Side-chain replacements in an antibody Fv against an ArsR-type domain

A phenylalanine projecting from a helix was the most distinctive residue of the site on the target, a bacterial HTH arsR-type domain-containing protein. All structures and binding outcomes described here were computational predictions, and none came from an assay.

Target sequence: MSMQPGDETESTPHRHPPRSASGQPPASAMERTAQLFRALGDTPRLRLLHLLLEGEWCVSELVATTGEKFSTMSQRLRILRSEGLVNRRRDGNHIFYSLQDQHVADLIRTAVAHAMELESVDVPIDPNTDAD

Starting Fv: VH: QVQLQQSDAELVKPGASVKISCKASGYTSTSHLMHWVKQKPEQGLEWIGYILLSSGITKYNEKFKGKATLTADKSSSTAYMQLNSLTSEDSAVYFCKMPPFDYWGQGTTLTVSS VL: DIVMTQSQKFMSTSLGNRVSVTCKASQNVDKGVAWFQQKPGQSPKTLIYSSDLRASGVPDRFTGSGSGTDFTLTINNVQSEDLAEYFCQQYDDVPETFGGGTKLEIK

Structure prediction before any mutation:
Amino acid sequence: MSMQPGDETESTPHRHPPRSASGQPPASAMERTAQLFRALGDTPRLRLLHLLLEGEWCVSELVATTGEKFSTMSQRLRILRSEGLVNRRRDGNHIFYSLQDQHVADLIRTAVAHAMELESVDVPIDPNTDAD
Amino acid sequence: QVQLQQSDAELVKPGASVKISCKASGYTSTSHLMHWVKQKPEQGLEWIGYILLSSGITKYNEKFKGKATLTADKSSSTAYMQLNSLTSEDSAVYFCKMPPFDYWGQGTTLTVSS
Amino acid sequence: DIVMTQSQKFMSTSLGNRVSVTCKASQNVDKGVAWFQQKPGQSPKTLIYSSDLRASGVPDRFTGSGSGTDFTLTINNVQSEDLAEYFCQQYDDVPETFGGGTKLEIK
């Protein structure tokens, strides 16, 4: 057994080029993304973001539609704004909220659609199974 | 320049019903929330309720359930308040306002007199 | 129902003075308070909303403050046109409720 000459005479296997890291987001972007998902991990916030898919709302309309207290709605909107999920626009004495951008809208739509697939699949009722 | 124009003063007999209107003009927003407020001399202001014109959602002060009915015509930006089974206690000035911060109608005086 | 109490029904002052109108809520209403001015025979006019934000066109001598249960409308440099009744309102919860009003007189 002459492993030493075989090892030395066989070329060390080439190295594949390392997988490029040039497309990787910076570590800080991954942390911000994680924070974004933690902010979304709240049913009342998700429900509100889902309403905002329909467009721009003022706080009074959101209160009227949800039946929640004004302070509760205002606080929730402030949290969502600080997390970069909603934008606020003032028009005279009216303050309007909307989803921050299309990326946020797509995120909410996709997440809800996926969750509905996990819960909404009813096995079709087979008439023969019920025939007895 | 939002303006809220209310219908004219009403003089009615006890037991009757009345319908007060409030027309919004100059409003460029899609927000159509209308509040109604009652004011009696020396007794202050009472919130009656609101109507969201875009959907018809209403909320009432329990004191006015059965007394007041809020409706709206979205196409004309007009809110209506019907007051039923009128008594002298219903004599007051009634205001519409939109939203809670900005604009008040000129008021509609209701006098219920036998 | 949330009771809004304006403990002083009447206040009297002189031109140029500072006056403060107070309002106390029976429960925490956060910053969900507005202030209105009403002159005789006129509709109310919104001065302050969200406790401390001036409505459009309101002079900066009107300021609001407070959060929770205790709220104050301050009028600096009182002018003759400030002769009016002042109401607070909470809009945090239904039914929305008003204070009893404070009439300001100018000597």

Numbering ran sequentially along each chain. On the binder's light chain (LC), Tyr91 lay against that phenylalanine, target Phe70, and Asp92 hydrogen-bonded to target Ser71 and the Phe70 backbone. The heavy chain (HC) covered the small helical target residues Ser60, Ala64 and Thr65 and reached target Asn93 and His94. Each mutant was built on and compared with the template, the best design up to that point.

With HC I57L and P99A, the binder was predicted to bind about equally well. HC Leu57 rested on target Ala64, whereas isoleucine had met Thr65, and HC Ala99 lost proline's glancing contact with target Ser60 and His94. The changes were apparently too minor to matter, and neither was kept.

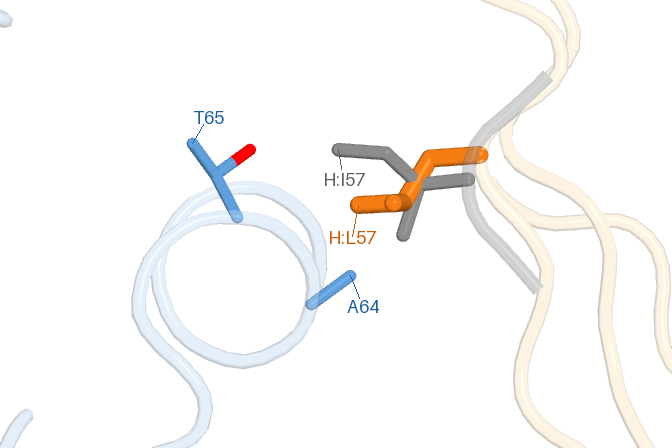
HC I57L beside target Ala64 and Thr65, with the old side chain gray, the new one orange and target residues blue. These views use one predicted model apiece and draw its polar contacts as dashes; a bond that most other predictions lack is treated as absent in the text.

The modelled interface with HC S29R and L33V was likely better than the template's. HC Ser29 had lacked a stable partner, but arginine formed a salt bridge with target Glu61, hydrogen-bonded to the Glu56 backbone and lay against Phe96. HC Val33 retained leucine's contacts with target Ser60 and Ala64 and added Glu61. Charge pairing plausibly helped, although the replacements were not separated. Both were carried forward.

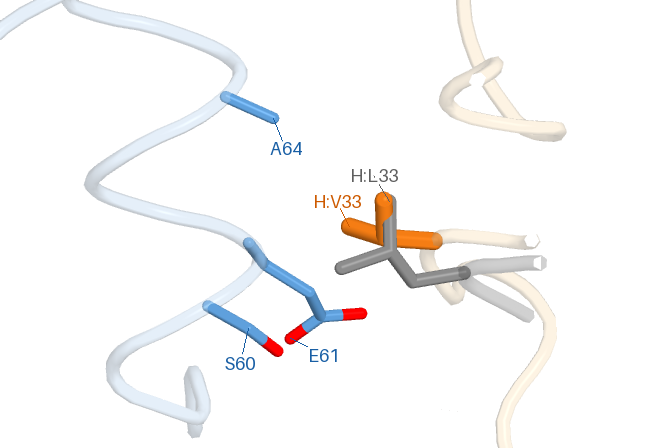
HC L33V with target Ser60, Glu61 and Ala64.

HC P99E with LC G32F improved predicted binding. LC Gly32 had made no lasting contact, whereas phenylalanine packed against target Phe70, Ser71 and Ser74. HC Glu99 kept proline's contact with target Ser60 and extended to His94, and HC Tyr50 gained a hydrogen bond to the target Ala64 backbone. An aromatic ring filling space beside target Phe70 offered a reasonable explanation, though either replacement could have contributed. Both entered the template.

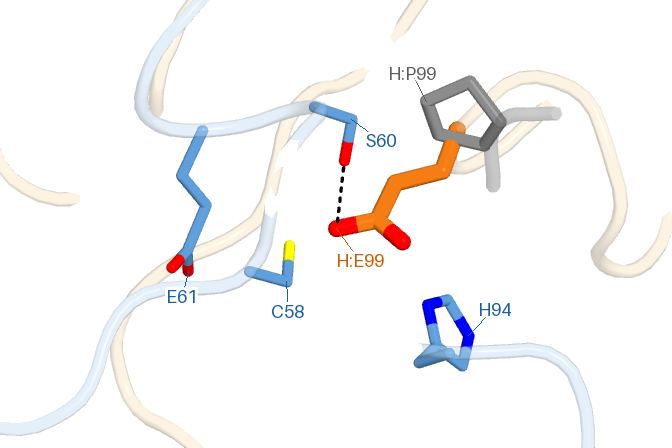
HC P99E with target Cys58, Ser60, Glu61 and His94.

Against the template, HC D102S with LC D30S was predicted to give a far poorer binder. HC Asp102 had hydrogen-bonded to target His94, though not in every model, and LC Asp30 had rested on target Ser71. The mutant could not be placed reliably on the target, so the decline could not be traced to either position. Both aspartates stayed.

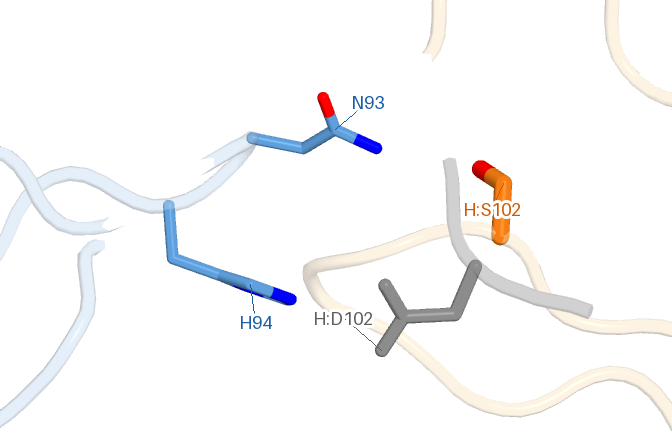
HC D102S laid onto the template's pose, near target Asn93 and His94.

The HC H32F and F101L mutant's computed grip was about as tight as before. HC Phe32 grazed target Glu61, as histidine had, while HC Leu101 exchanged phenylalanine's faint contact with target Asn93 for packing on His94. HC Leu52 gained contact with target Ala64, but LC Asp92 lost its hydrogen bond to the target Phe70 backbone. Gains and losses may have cancelled, and the template stood.

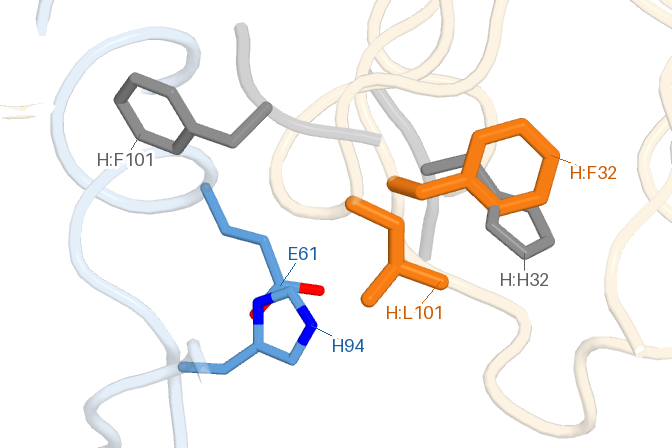
HC F101L and H32F near target Glu61 and His94, with the template laid onto the new pose.

The mutant combining HC F101Y and D102L with LC L53E showed improved predicted binding. HC Tyr101 lay against target His94, where phenylalanine had only brushed Asn93, and HC Leu102 gave up aspartate's hydrogen bond to target His94, which was evidently dispensable here. LC Glu53, unlike leucine, just reached the oppositely charged target Arg90, and HC Leu52 met target Ala64. Ring packing and charge attraction may both have helped. All three replacements were retained.

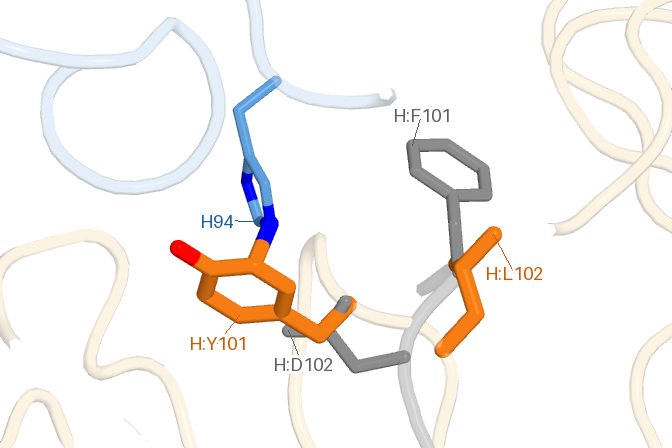
HC F101Y and D102L near target His94, with the previous template laid onto the new pose.

With HC L53M and LC A55L, the binder was expected to bind about as well as before. HC position 53 had no stable contact with either side chain. LC Leu55 packed on target Asn93, which alanine had only skimmed, but LC Tyr49 lost its hydrogen bond to the same residue, suggesting an even trade. Neither replacement was adopted.

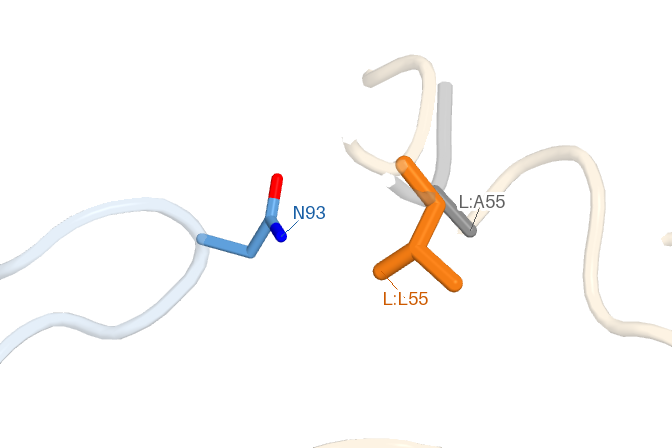
LC A55L beside target Asn93.

The modelled interface with HC T30D, L53M and Y101F was likely worse than the template's. Without its hydroxyl, HC residue 101 left target His94 and again only brushed Asn93, while LC Tyr49 gained a hydrogen bond to target Arg90. HC positions 30 and 53 had no steady contacts before or after. This suggested a role for the tyrosine, although an indirect cost from the new aspartate remained possible. The mutant was dropped.

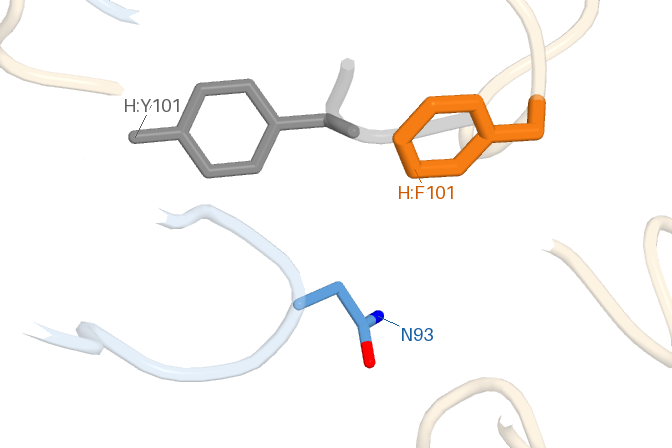
HC Y101F near target Asn93, with the template laid onto the new pose.

HC T30N and Y101R with LC Y91D greatly weakened predicted binding. HC Tyr101 and LC Tyr91 had packed against target His94 and Phe70, respectively, whereas HC Thr30 had no regular partner. No dependable bound arrangement emerged for the mutant. Substituting charges for two rings probably disrupted packing, as aspartate is costly to bury beside a nonpolar side chain. The template was unchanged.

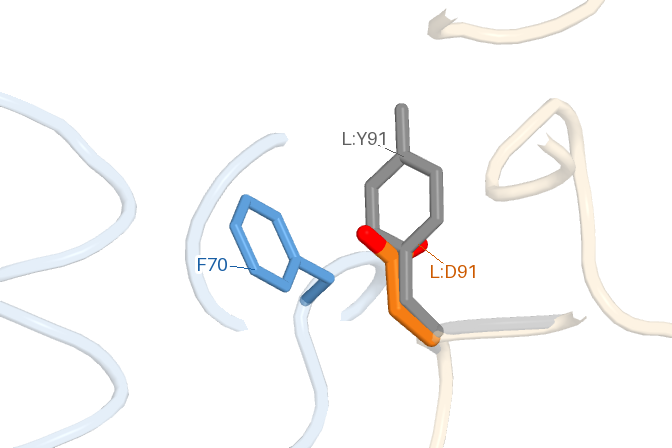
LC Y91D laid onto the template's pose, beside target Phe70.

Against the template, HC T30D with LC Y91F and D92E was predicted to give a much poorer binder. HC residue 30 remained unengaged, and LC Phe91 still met target Phe70. LC Glu92 preserved aspartate's hydrogen bonds but packed on target Ser71 instead of Lys69. The binder shifted, losing the hydrogen bonds from HC Tyr50 to target Ala64 and from LC Tyr49 to target Asn93. The longer glutamate may have forced this movement, though it was not tried alone. Nothing was carried forward.

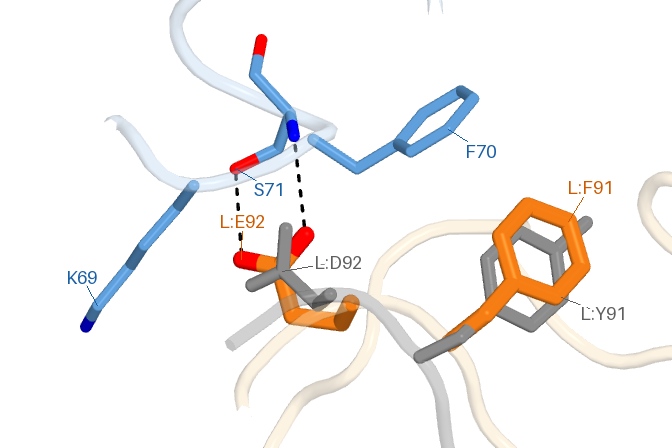
LC D92E and Y91F with target Lys69, Phe70 and Ser71.

The HC M34I and I57V mutant's predicted grip was essentially no tighter or looser than before. HC position 34 made no lasting contact in either form. The shorter HC Val57 lost isoleucine's packing on target Thr65 and only grazed Ala64, implying that this packing contributed little. The template remained in place.

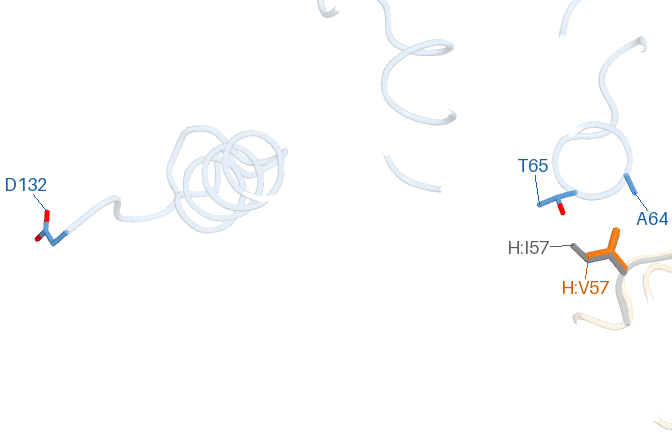
HC I57V with target Ala64, Thr65 and Asp132.

The HC I57T and Y101V mutant showed reduced computed binding. HC Thr57 traded target Thr65 for a light touch on Ala64, much as valine had, and HC Val101 still met target His94. The contacts alone did not explain the decline, which might have reflected the lost ring or threonine's polarity. Neither replacement was kept.

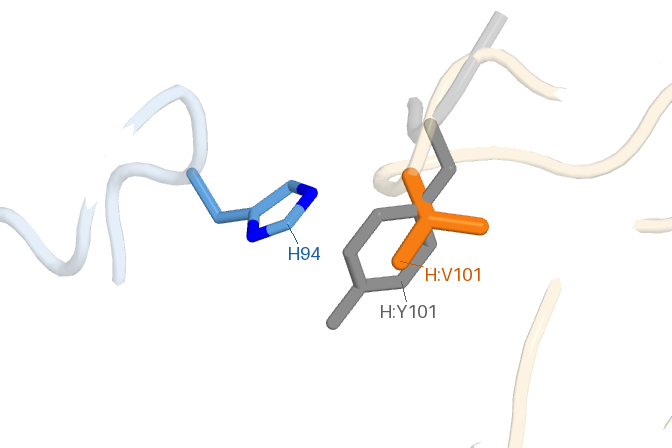
HC Y101V beside target His94.

With HC Y50S, L52Q and K59A, the binder was predicted to bind far worse. HC Ser50 lost tyrosine's packing and backbone hydrogen bond at target Ala64. HC Gln52 hydrogen-bonded to target Thr65 in place of leucine's packing on Glu61 and Ala64, and HC Val33 also left target Ala64. HC position 59 stayed unengaged. Uncovering the alanine apparently outweighed new polar contacts, including a salt bridge from HC Arg29 to target Glu56, which came with a close approach to the like-charged target Arg89. The mutant was discarded.

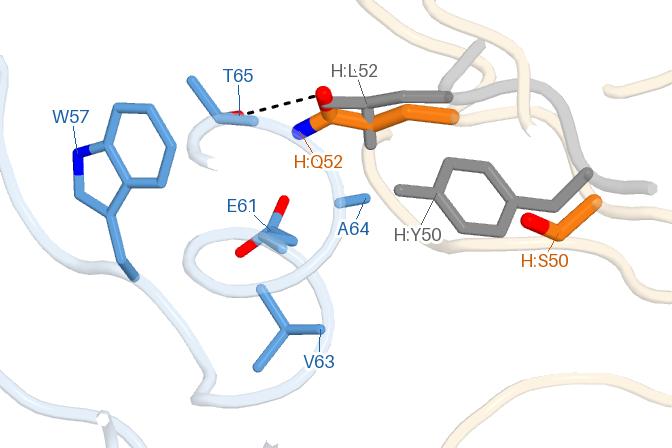
HC L52Q and Y50S with target Glu61, Val63, Ala64 and Thr65.

The modelled interface with HC S31Y and Y50W was likely poorer than the template's. HC Tyr31 packed against target Cys58, Glu61 and Phe96, where serine had scarcely reached Glu61, and HC Arg29 paired with target Glu56. HC Trp50 still covered target Ala64 but lacked tyrosine's hydrogen bond to its backbone, and HC Val33 again lost that residue. The added contacts seemingly failed to offset a poorer fit around the alanine, and the template was retained.

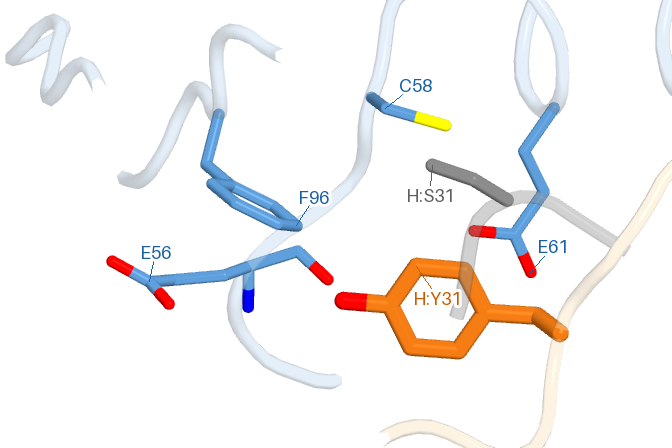
HC S31Y near target Glu56, Cys58, Glu61 and Phe96, with the template laid onto the new pose.

The best design carried HC S29R, L33V, P99E, F101Y and D102L with LC G32F and L53E. It was predicted to bind far better than the starting Fv, with moderate confidence in the modelled interface.

Final Fv: VH: QVQLQQSDAELVKPGASVKISCKASGYTRTSHVMHWVKQKPEQGLEWIGYILLSSGITKYNEKFKGKATLTADKSSSTAYMQLNSLTSEDSAVYFCKMEPYLYWGQGTTLTVSS VL: DIVMTQSQKFMSTSLGNRVSVTCKASQNVDKFVAWFQQKPGQSPKTLIYSSDERASGVPDRFTGSGSGTDFTLTINNVQSEDLAEYFCQQYDDVPETFGGGTKLEIK

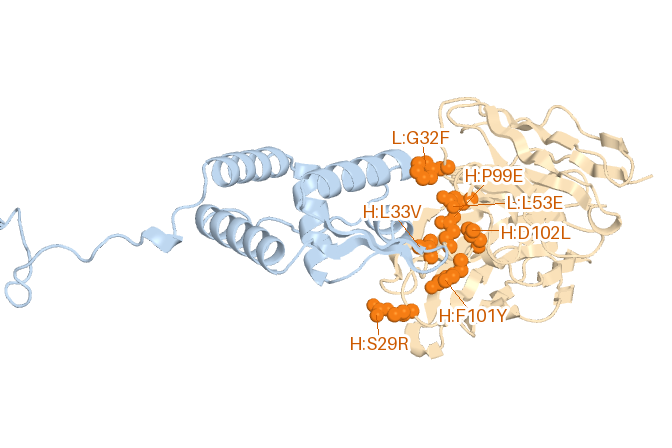
The final complex, with the target pale blue, the binder pale orange and side chains that differ from the start as orange spheres.

Overall, the predictions favored aromatic packing supported by hydrogen bonds at three patches, although no replacement was tested singly. Around target Phe70 and Ser71, they favored the rings of LC Phe32 and Tyr91 beside the short, hydrogen-bonding LC Asp92, with LC Asp30 retained. Around target Ser60 and Ala64, they favored nonpolar HC Val33 and Leu52, with HC Tyr50 bonded to the target backbone. At target Asn93 and His94, they favored LC Tyr49 and HC Tyr101, alongside HC Pro100. HC Arg29 accompanied a gain, but its salt bridge was not among the final contacts, and HC position 57 tolerated other aliphatic residues. Predicted binding fell in mutants that put charged or small side chains in place of the interface tyrosines, enlarged HC Tyr50, lengthened LC Asp92 or replaced HC Thr30, making these the changes to avoid.